# Design review: a minibinder against a nucleotidyltransferase family protein

A helical valine, met by several hydrophobic binder side chains and ringed by charged residues, marks this site on a nucleotidyltransferase family protein from Gammaproteobacteria. The structures and binding changes described here are a computational model's predictions, not observations.

Target sequence: MINSDYLNRCIASLIKAYELLTQQNKDEVLHDVYRSASIKEFELILEQSGKLLKKAIQPYFSDNLALDRLFFKDIFRYGHKFGLLNEDETKRWLAYRDSRNQTAHNYGEKLAQKTISLVPEFIIDSQNLVKNIEKLNATK

Starting binder, 76 residues: QSAAQREALLSFLKKMSKKELRRFAKRFLRRYFGEDGGEGDEDFDEDFEDDDDDDDDDEEDDEEVFEFIRKLLSLV

That valine is target V33, and binder F12, F28 and L72 reach it from helices 1, 2 and 3. Around them, binder K15 forms a salt bridge with target E41, binder E20 with target K40, and binder R31 with target D32 and E109. Each variant carries substitutions in the binder and is compared with the template, meaning the best design so far.

## The edge at target K40

The first variant substitutes E to Q at position 20, in helix 2. The glutamate pairs with target K40 but also lies near the negative charge of target E43. Predicted binding is improved, and this becomes the template. Q20 hydrogen-bonds to target K40, plausibly keeping a polar link without the repulsion. The pose also shifts, bringing binder Q1, Q5 and F44 against target Q23, Y34 and D32 respectively, so the gain may not be purely local.

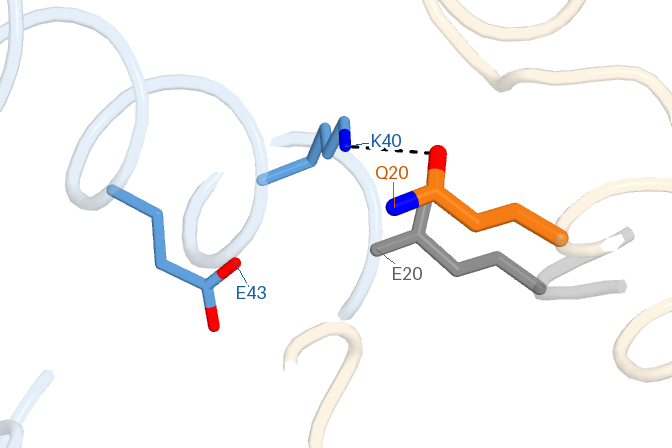
E to Q at position 20, with the old side chain gray, the new one orange, and target K40 and E43 blue. The close-ups each come from a single predicted structure, whose polar contacts are dashed; the text counts only contacts that most of the models share.

## The acidic loop and the patch around target V33

The next variant combines D to N at position 47, D to L at position 50 and V to I at position 76. In the binder's long acidic loop, D47 rests on target Y107 and D50 has no stable partner, while the terminal V76 lies against target L30. Computed binding goes down sharply. N47 only grazes target Y107, I76 only grazes target L30 and Y34, and binder K15 loses its hydrogen bond to target S13. A poorer fit at the terminus is one possible cause.

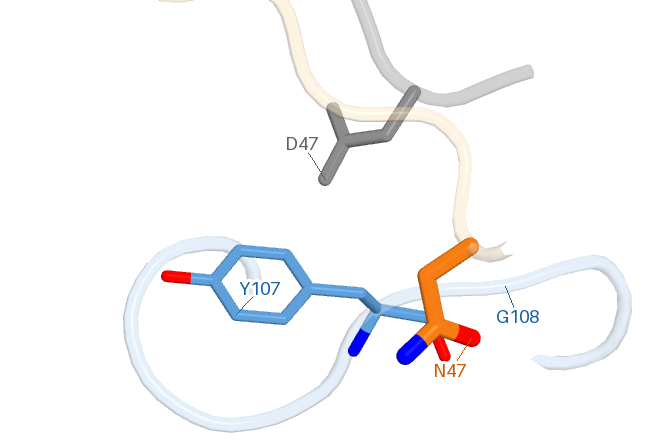
D to N at position 47 near target Y107 and G108, with the old binder overlaid on the new pose.

F to M at position 28 comes with D to G at position 47. F28, in helix 2, covers target V29 and V33, and D47 touches target Y107. The pair is expected to help and is carried forward. M28 lies against target D32, and G47 makes no lasting contact. Binder F24 now reaches target V33, binder R31 pairs with target D32, and helix 1 gains target L20 while giving up Q23 and Y34. A flexible methionine may let the helices resettle, though the glycine could also contribute.

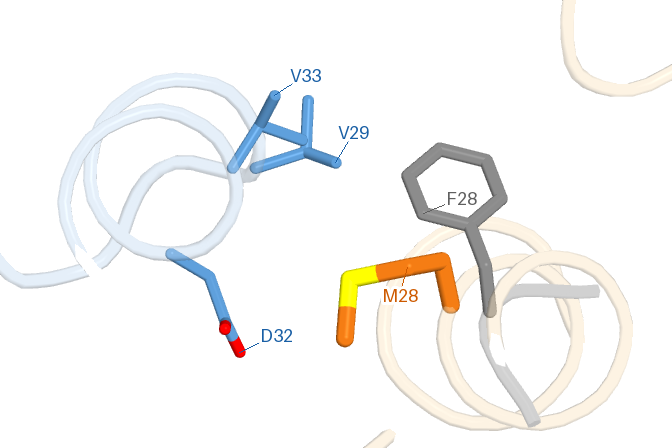
F to M at position 28, beside target V29, D32 and V33.

Another variant makes A to R at position 8, K to Y at position 15 and F to V at position 24. In helix 1, A8 skims target L20 and K15 pairs with target E41; in helix 2, F24 sits on target V33 and S36. The result is far inferior by the score. The model cannot place this binder reliably, so new contacts are unknown. Losing a salt bridge and aromatic packing together is a plausible explanation.

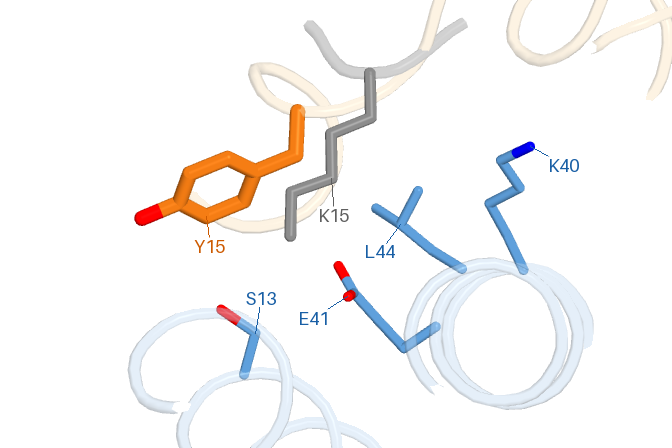
K to Y at position 15, with target S13, K40, E41 and L44.

Within the acidic loop, E to V at position 42 accompanies D to M at position 45. E42 brushes target Y107, G108 and E109, and D45 leans on target Y107. Predicted binding is essentially unchanged, and the template stays. V42 has no steady partner, M45 keeps the contact with target Y107, and binder F44 gains target R35 and A112 as binder E46 leaves the latter. The loop appears to trade contacts of similar value.

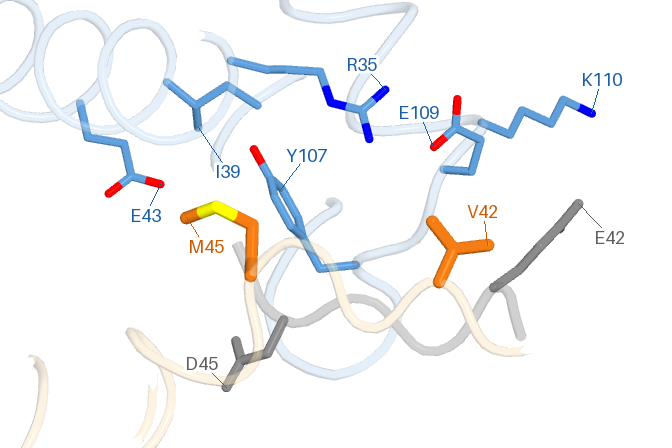
D to M at position 45 and E to V at position 42, with target residues including R35, Y107 and E109.

## Helix 2 and the adjoining loop

R to N at position 27 is paired with F to I at position 33, both in helix 2. R27 lightly touches target S36, and F33 rests against target V29. Together they are predicted to diminish binding greatly. Neither new side chain holds a target contact, and a regained hydrogen bond from binder Q20 to target K40 does not compensate. Isoleucine may lack the reach of the ring, although its effect cannot be separated from the loss of the arginine.

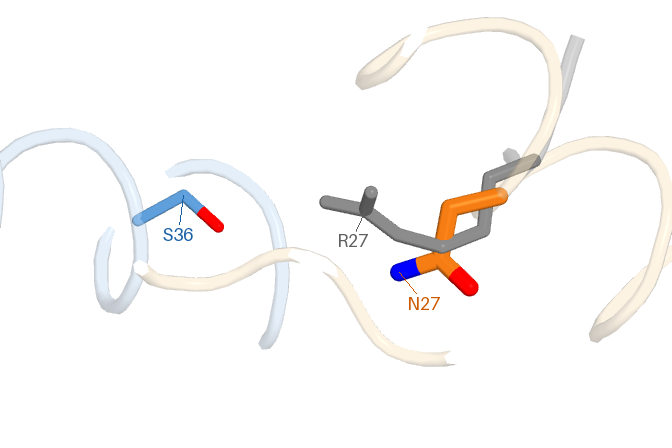
R to N at position 27, near target S36.

D to K at position 50 reverses the charge of a loop residue that has no regular contact with the target. Computed binding stays about level, and the substitution is not kept. The lysine finds no partner either. Binder E46 moves away from the like charge of target D32, apparently with little consequence.

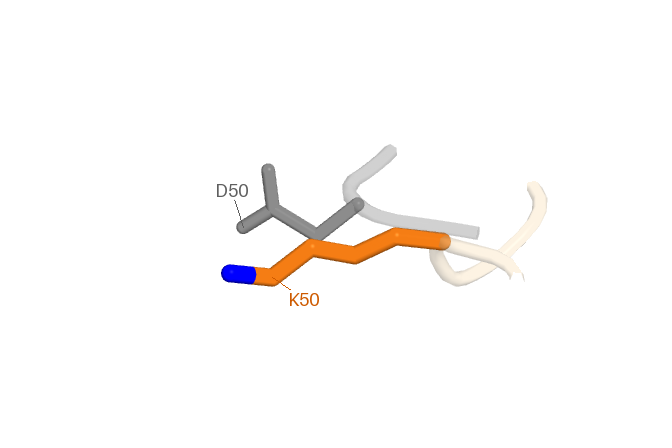
D to K at position 50, with no target residue close enough to draw.

F to Y at position 24 is tried with E to P at position 42. F24 contacts target V33 and S36, while E42 sits at the fringe of target Y107, G108 and E109. The variant is neither superior nor inferior by the score, so the template stands. Y24 hydrogen-bonds to target S36 but leaves V33, and P42 is unengaged. Binder L9 gains target L30, V33 and Y34, while the loop loses target A112 and K40. These gains and losses may cancel.

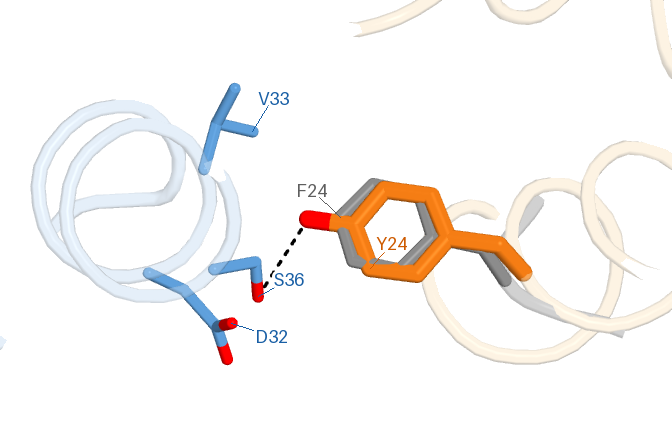
F to Y at position 24, with target D32, V33 and S36.

## Helix 1 and the flanking contacts

The following variant brings A to L at position 4, L to I at position 9 and F to D at position 44. In helix 1, A4 has no stable contact and L9 just reaches target V33 and Y34; in the loop, F44 lies on target G108. Computed binding goes up, and all three enter the template. I9 settles against target Y34, while L4 and D44 hold no target contact. Binder L75 gains target V29. Binder R31 loses its bridge to target D32 but also leaves the like charge of target R35. Better hydrophobic packing and less repulsion may both contribute.

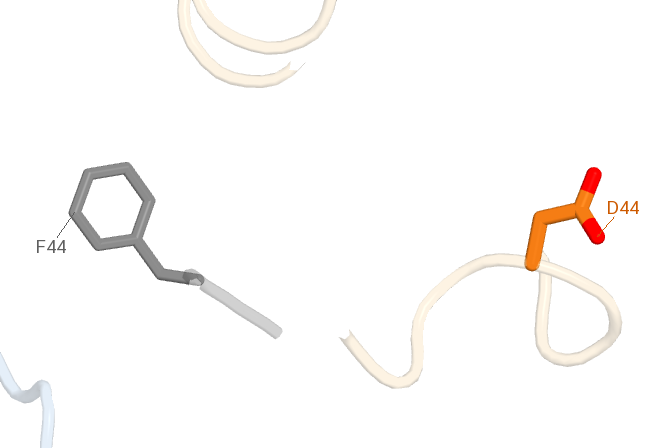
F to D at position 44, with the old binder overlaid on the new pose and no target residue close enough to draw.

F to Y at position 12, K to W at position 15 and V to F at position 76 come next. F12 nestles among target V33, S36, A37 and K40, K15 bonds with target S13 and E41, and V76 touches target L30. Predicted binding is greatly reduced, and no dependable bound arrangement emerges. Every replacement is larger and tryptophan cannot form the salt bridge, so crowding and lost charge pairing are reasonable suspects.

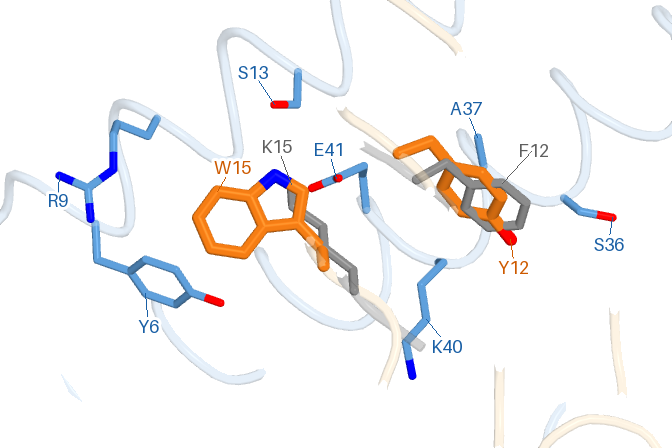
F to Y at position 12 and K to W at position 15, with target residues including S13, S36, A37, K40 and E41.

D to K at position 50 is now applied to the newer template, where the aspartate still lacks a target partner. Predicted binding is again about unchanged, and D50 remains. The lysine stays unengaged, suggesting that the charge here matters little to the interface.

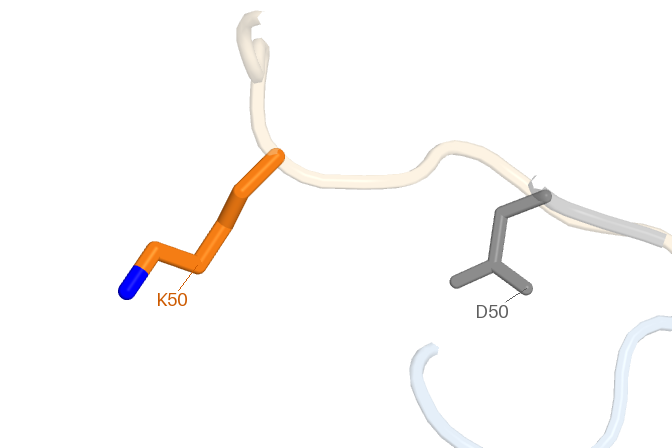
D to K at position 50, with the old binder overlaid on the new pose and no target residue in drawing range.

R to K at position 27, R to F at position 31 and V to A at position 76 are made together. In this template, R27 forms a salt bridge with target D32, R31 forms one with target E109, and V76 meets target L30. The combination is expected to hurt badly. The binder's placement becomes uncertain, but phenylalanine cannot replace a charge pair and alanine offers less hydrophobic surface, either of which could matter.

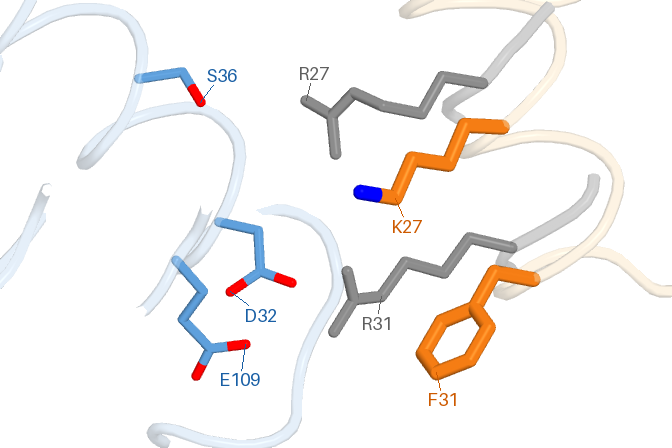
R to K at position 27 and R to F at position 31, with target D32, S36 and E109.

## The surface from target L30 to E41

F to Y at position 12 is combined with L to F at position 72 and V to W at position 76. F12 spans target V33, S36, A37 and K40, L72 reaches target V33 from helix 3, and V76 sits on target L30. Computed binding goes down steeply, and the model settles on no trustworthy complex. The larger aromatic side chains may overfill the interface, though none is tested alone.

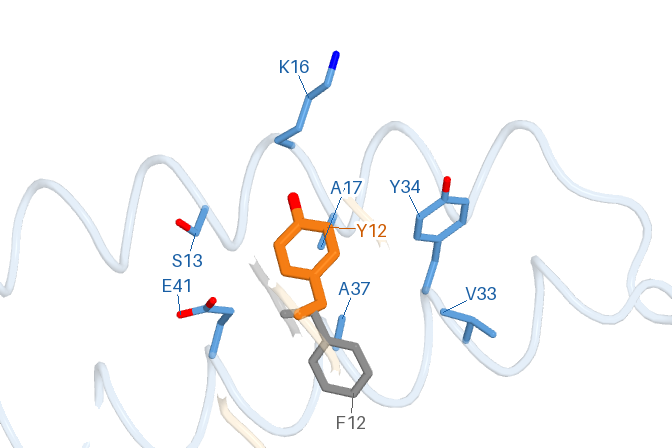
F to Y at position 12, with target residues including S13, V33, Y34, A37 and E41.

E to A at position 7 accompanies F to V at position 12. E7 makes only glancing contact with target K16, whereas F12 covers target V33, S36, A37 and K40. By the score, this variant is far inferior. A7 has no steady contact, and V12 retains only target A37. The bridge from binder R27 to target D32 disappears, and binder L72 replaces L75 against target V29. Valine is probably too small for the space the ring fills.

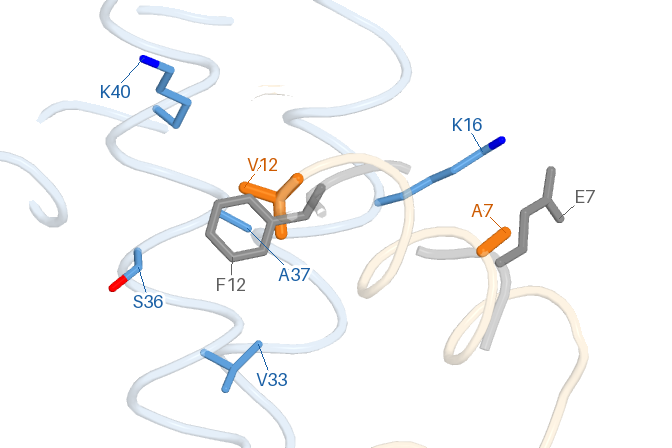
F to V at position 12 and E to A at position 7, with target K16, V33, S36, A37 and K40.

F to H at position 12 and K to F at position 15 replace the ring on target V33, S36, A37 and K40 and the lysine bonded to target S13 and E41. They are predicted to diminish binding substantially. H12 hydrogen-bonds to target S36 and the backbone of A37, but loses V33. F15 rests on target K40, with no link to S13 or E41. The new hydrogen bonds seem not to repay the lost hydrophobic contact and salt bridge.

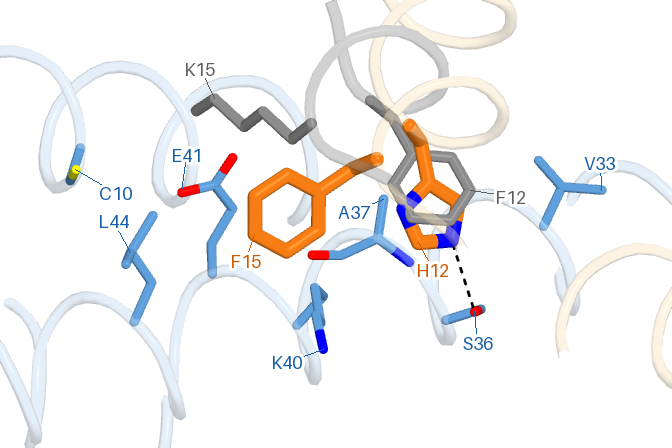
F to H at position 12 and K to F at position 15, with target residues including V33, S36, A37, K40 and E41.

A further variant carries F to M at position 12, K to E at position 15 and L to N at position 75. F12 and K15 have the contacts just described, and L75, in helix 3, covers target V29 and L30. Predicted binding is severely reduced, leaving no reliable pose to inspect. Chemically, glutamate could repel target E41, asparagine is a poor match for a hydrophobic patch, and methionine lacks the ring's flat face.

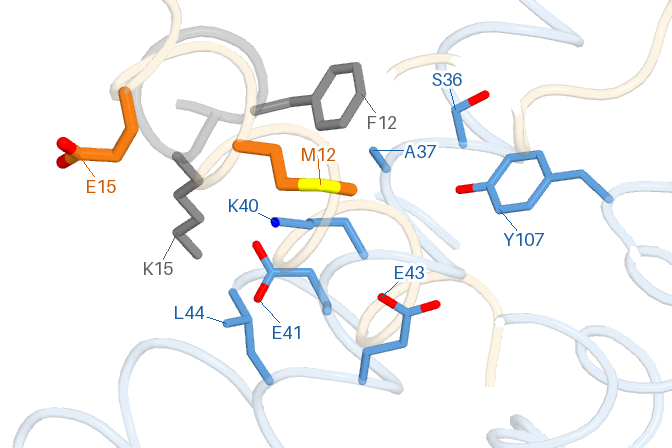
F to M at position 12 and K to E at position 15, overlaid on the earlier design's pose, with target residues including S36, A37, K40 and E41.

## Around target K40 and V33

Q to S at position 1, M to L at position 16 and L to V at position 72 arrive together. Neither Q1 nor M16, just after helix 1, engages the target consistently, while L72 contacts target V33. The set is predicted to boost binding and becomes the template. L16 lies against target K40, and binder I9 gains target V33. S1 stays free, and V72 only skims target V29, L30 and V33. The added packing may outweigh the looser contact from helix 3, but no substitution can take sole credit.

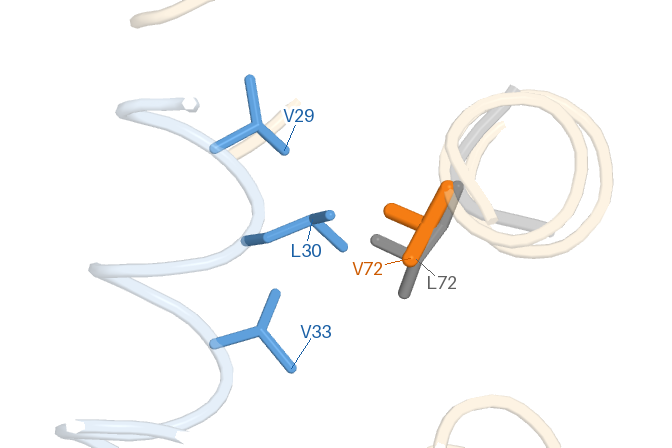
L to V at position 72, near target V29, L30 and V33.

Q to E at position 20 restores the starting residue, alongside E to L at position 46. Q20 now only grazes target K40, and E46, in the acidic loop, has no stable partner. Computed binding holds about steady, and the template is retained. E20 recovers its salt bridge to target K40, L46 is unengaged, and binder V72 closes on target V33. No close approach to target E43 appears this time, so glutamine's earlier advantage may depend on the pose.

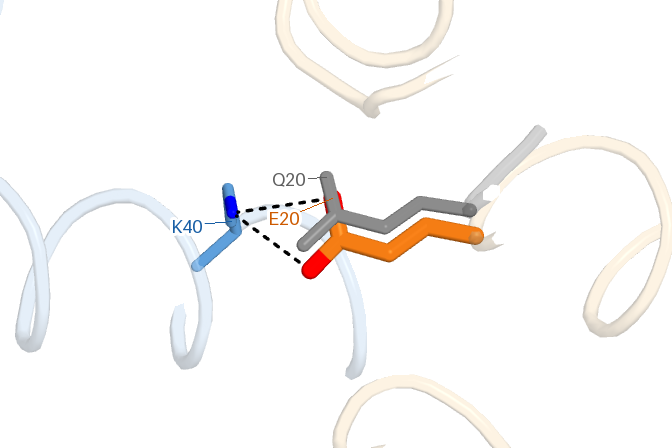
Q to E at position 20, beside target K40.

## The whole interface

The best design overall is far superior to the start by the score, and its predicted interface is confident. It differs from the starting binder in carrying S1, L4, I9, L16, Q20, M28, D44, G47 and V72.

Final sequence: SSALQREAILSFLKKLSKKQLRRFAKRMLRRYFGEDGGEGDEDDDEGFEDDDDDDDDDEEDDEEVFEFIRKVLSLV

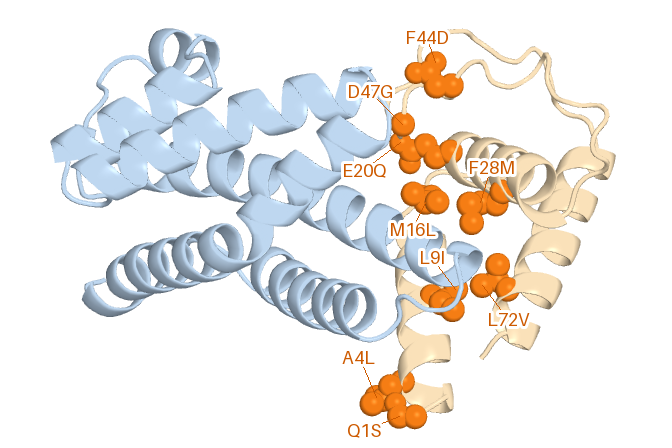
The whole final complex, with the target pale blue, the binder pale orange, and side chains that differ from the start as orange spheres.

The predictions favor hydrophobic cover along the target helix from V29 to K40. Binder F12 lies at the center, over target V33, S36, A37 and K40, flanked by binder I9 on target V33 and Y34 and binder L16 on target K40. Binder M28, Y32, F33, L75 and V76 cover the end around target V29, L30 and D32. Binder position 24 accepts either phenylalanine or tyrosine against target S36.

Around that core, the favored design supplies complementary charges: binder K15 for target E41, binder R31 for target E109 and binder E7 for target K16. Binder Q5 and Y32 add hydrogen bonds to target Y34 and D32 respectively. Binder position 20 can hold glutamine or glutamate in the final setting, and loop positions 42, 45, 46 and 50 appear tolerant.

The predictions argue against replacing binder F12, K15 or V76, since every variant that does so has much weaker computed binding, although each also carries other substitutions. With the same caution, they disfavor stripping away binder F33, R31 or L75, or loading the binder's C-terminal end with large aromatics. They favor phenylalanine at the center, moderately sized aliphatic side chains beside it, and matched charges at the rim.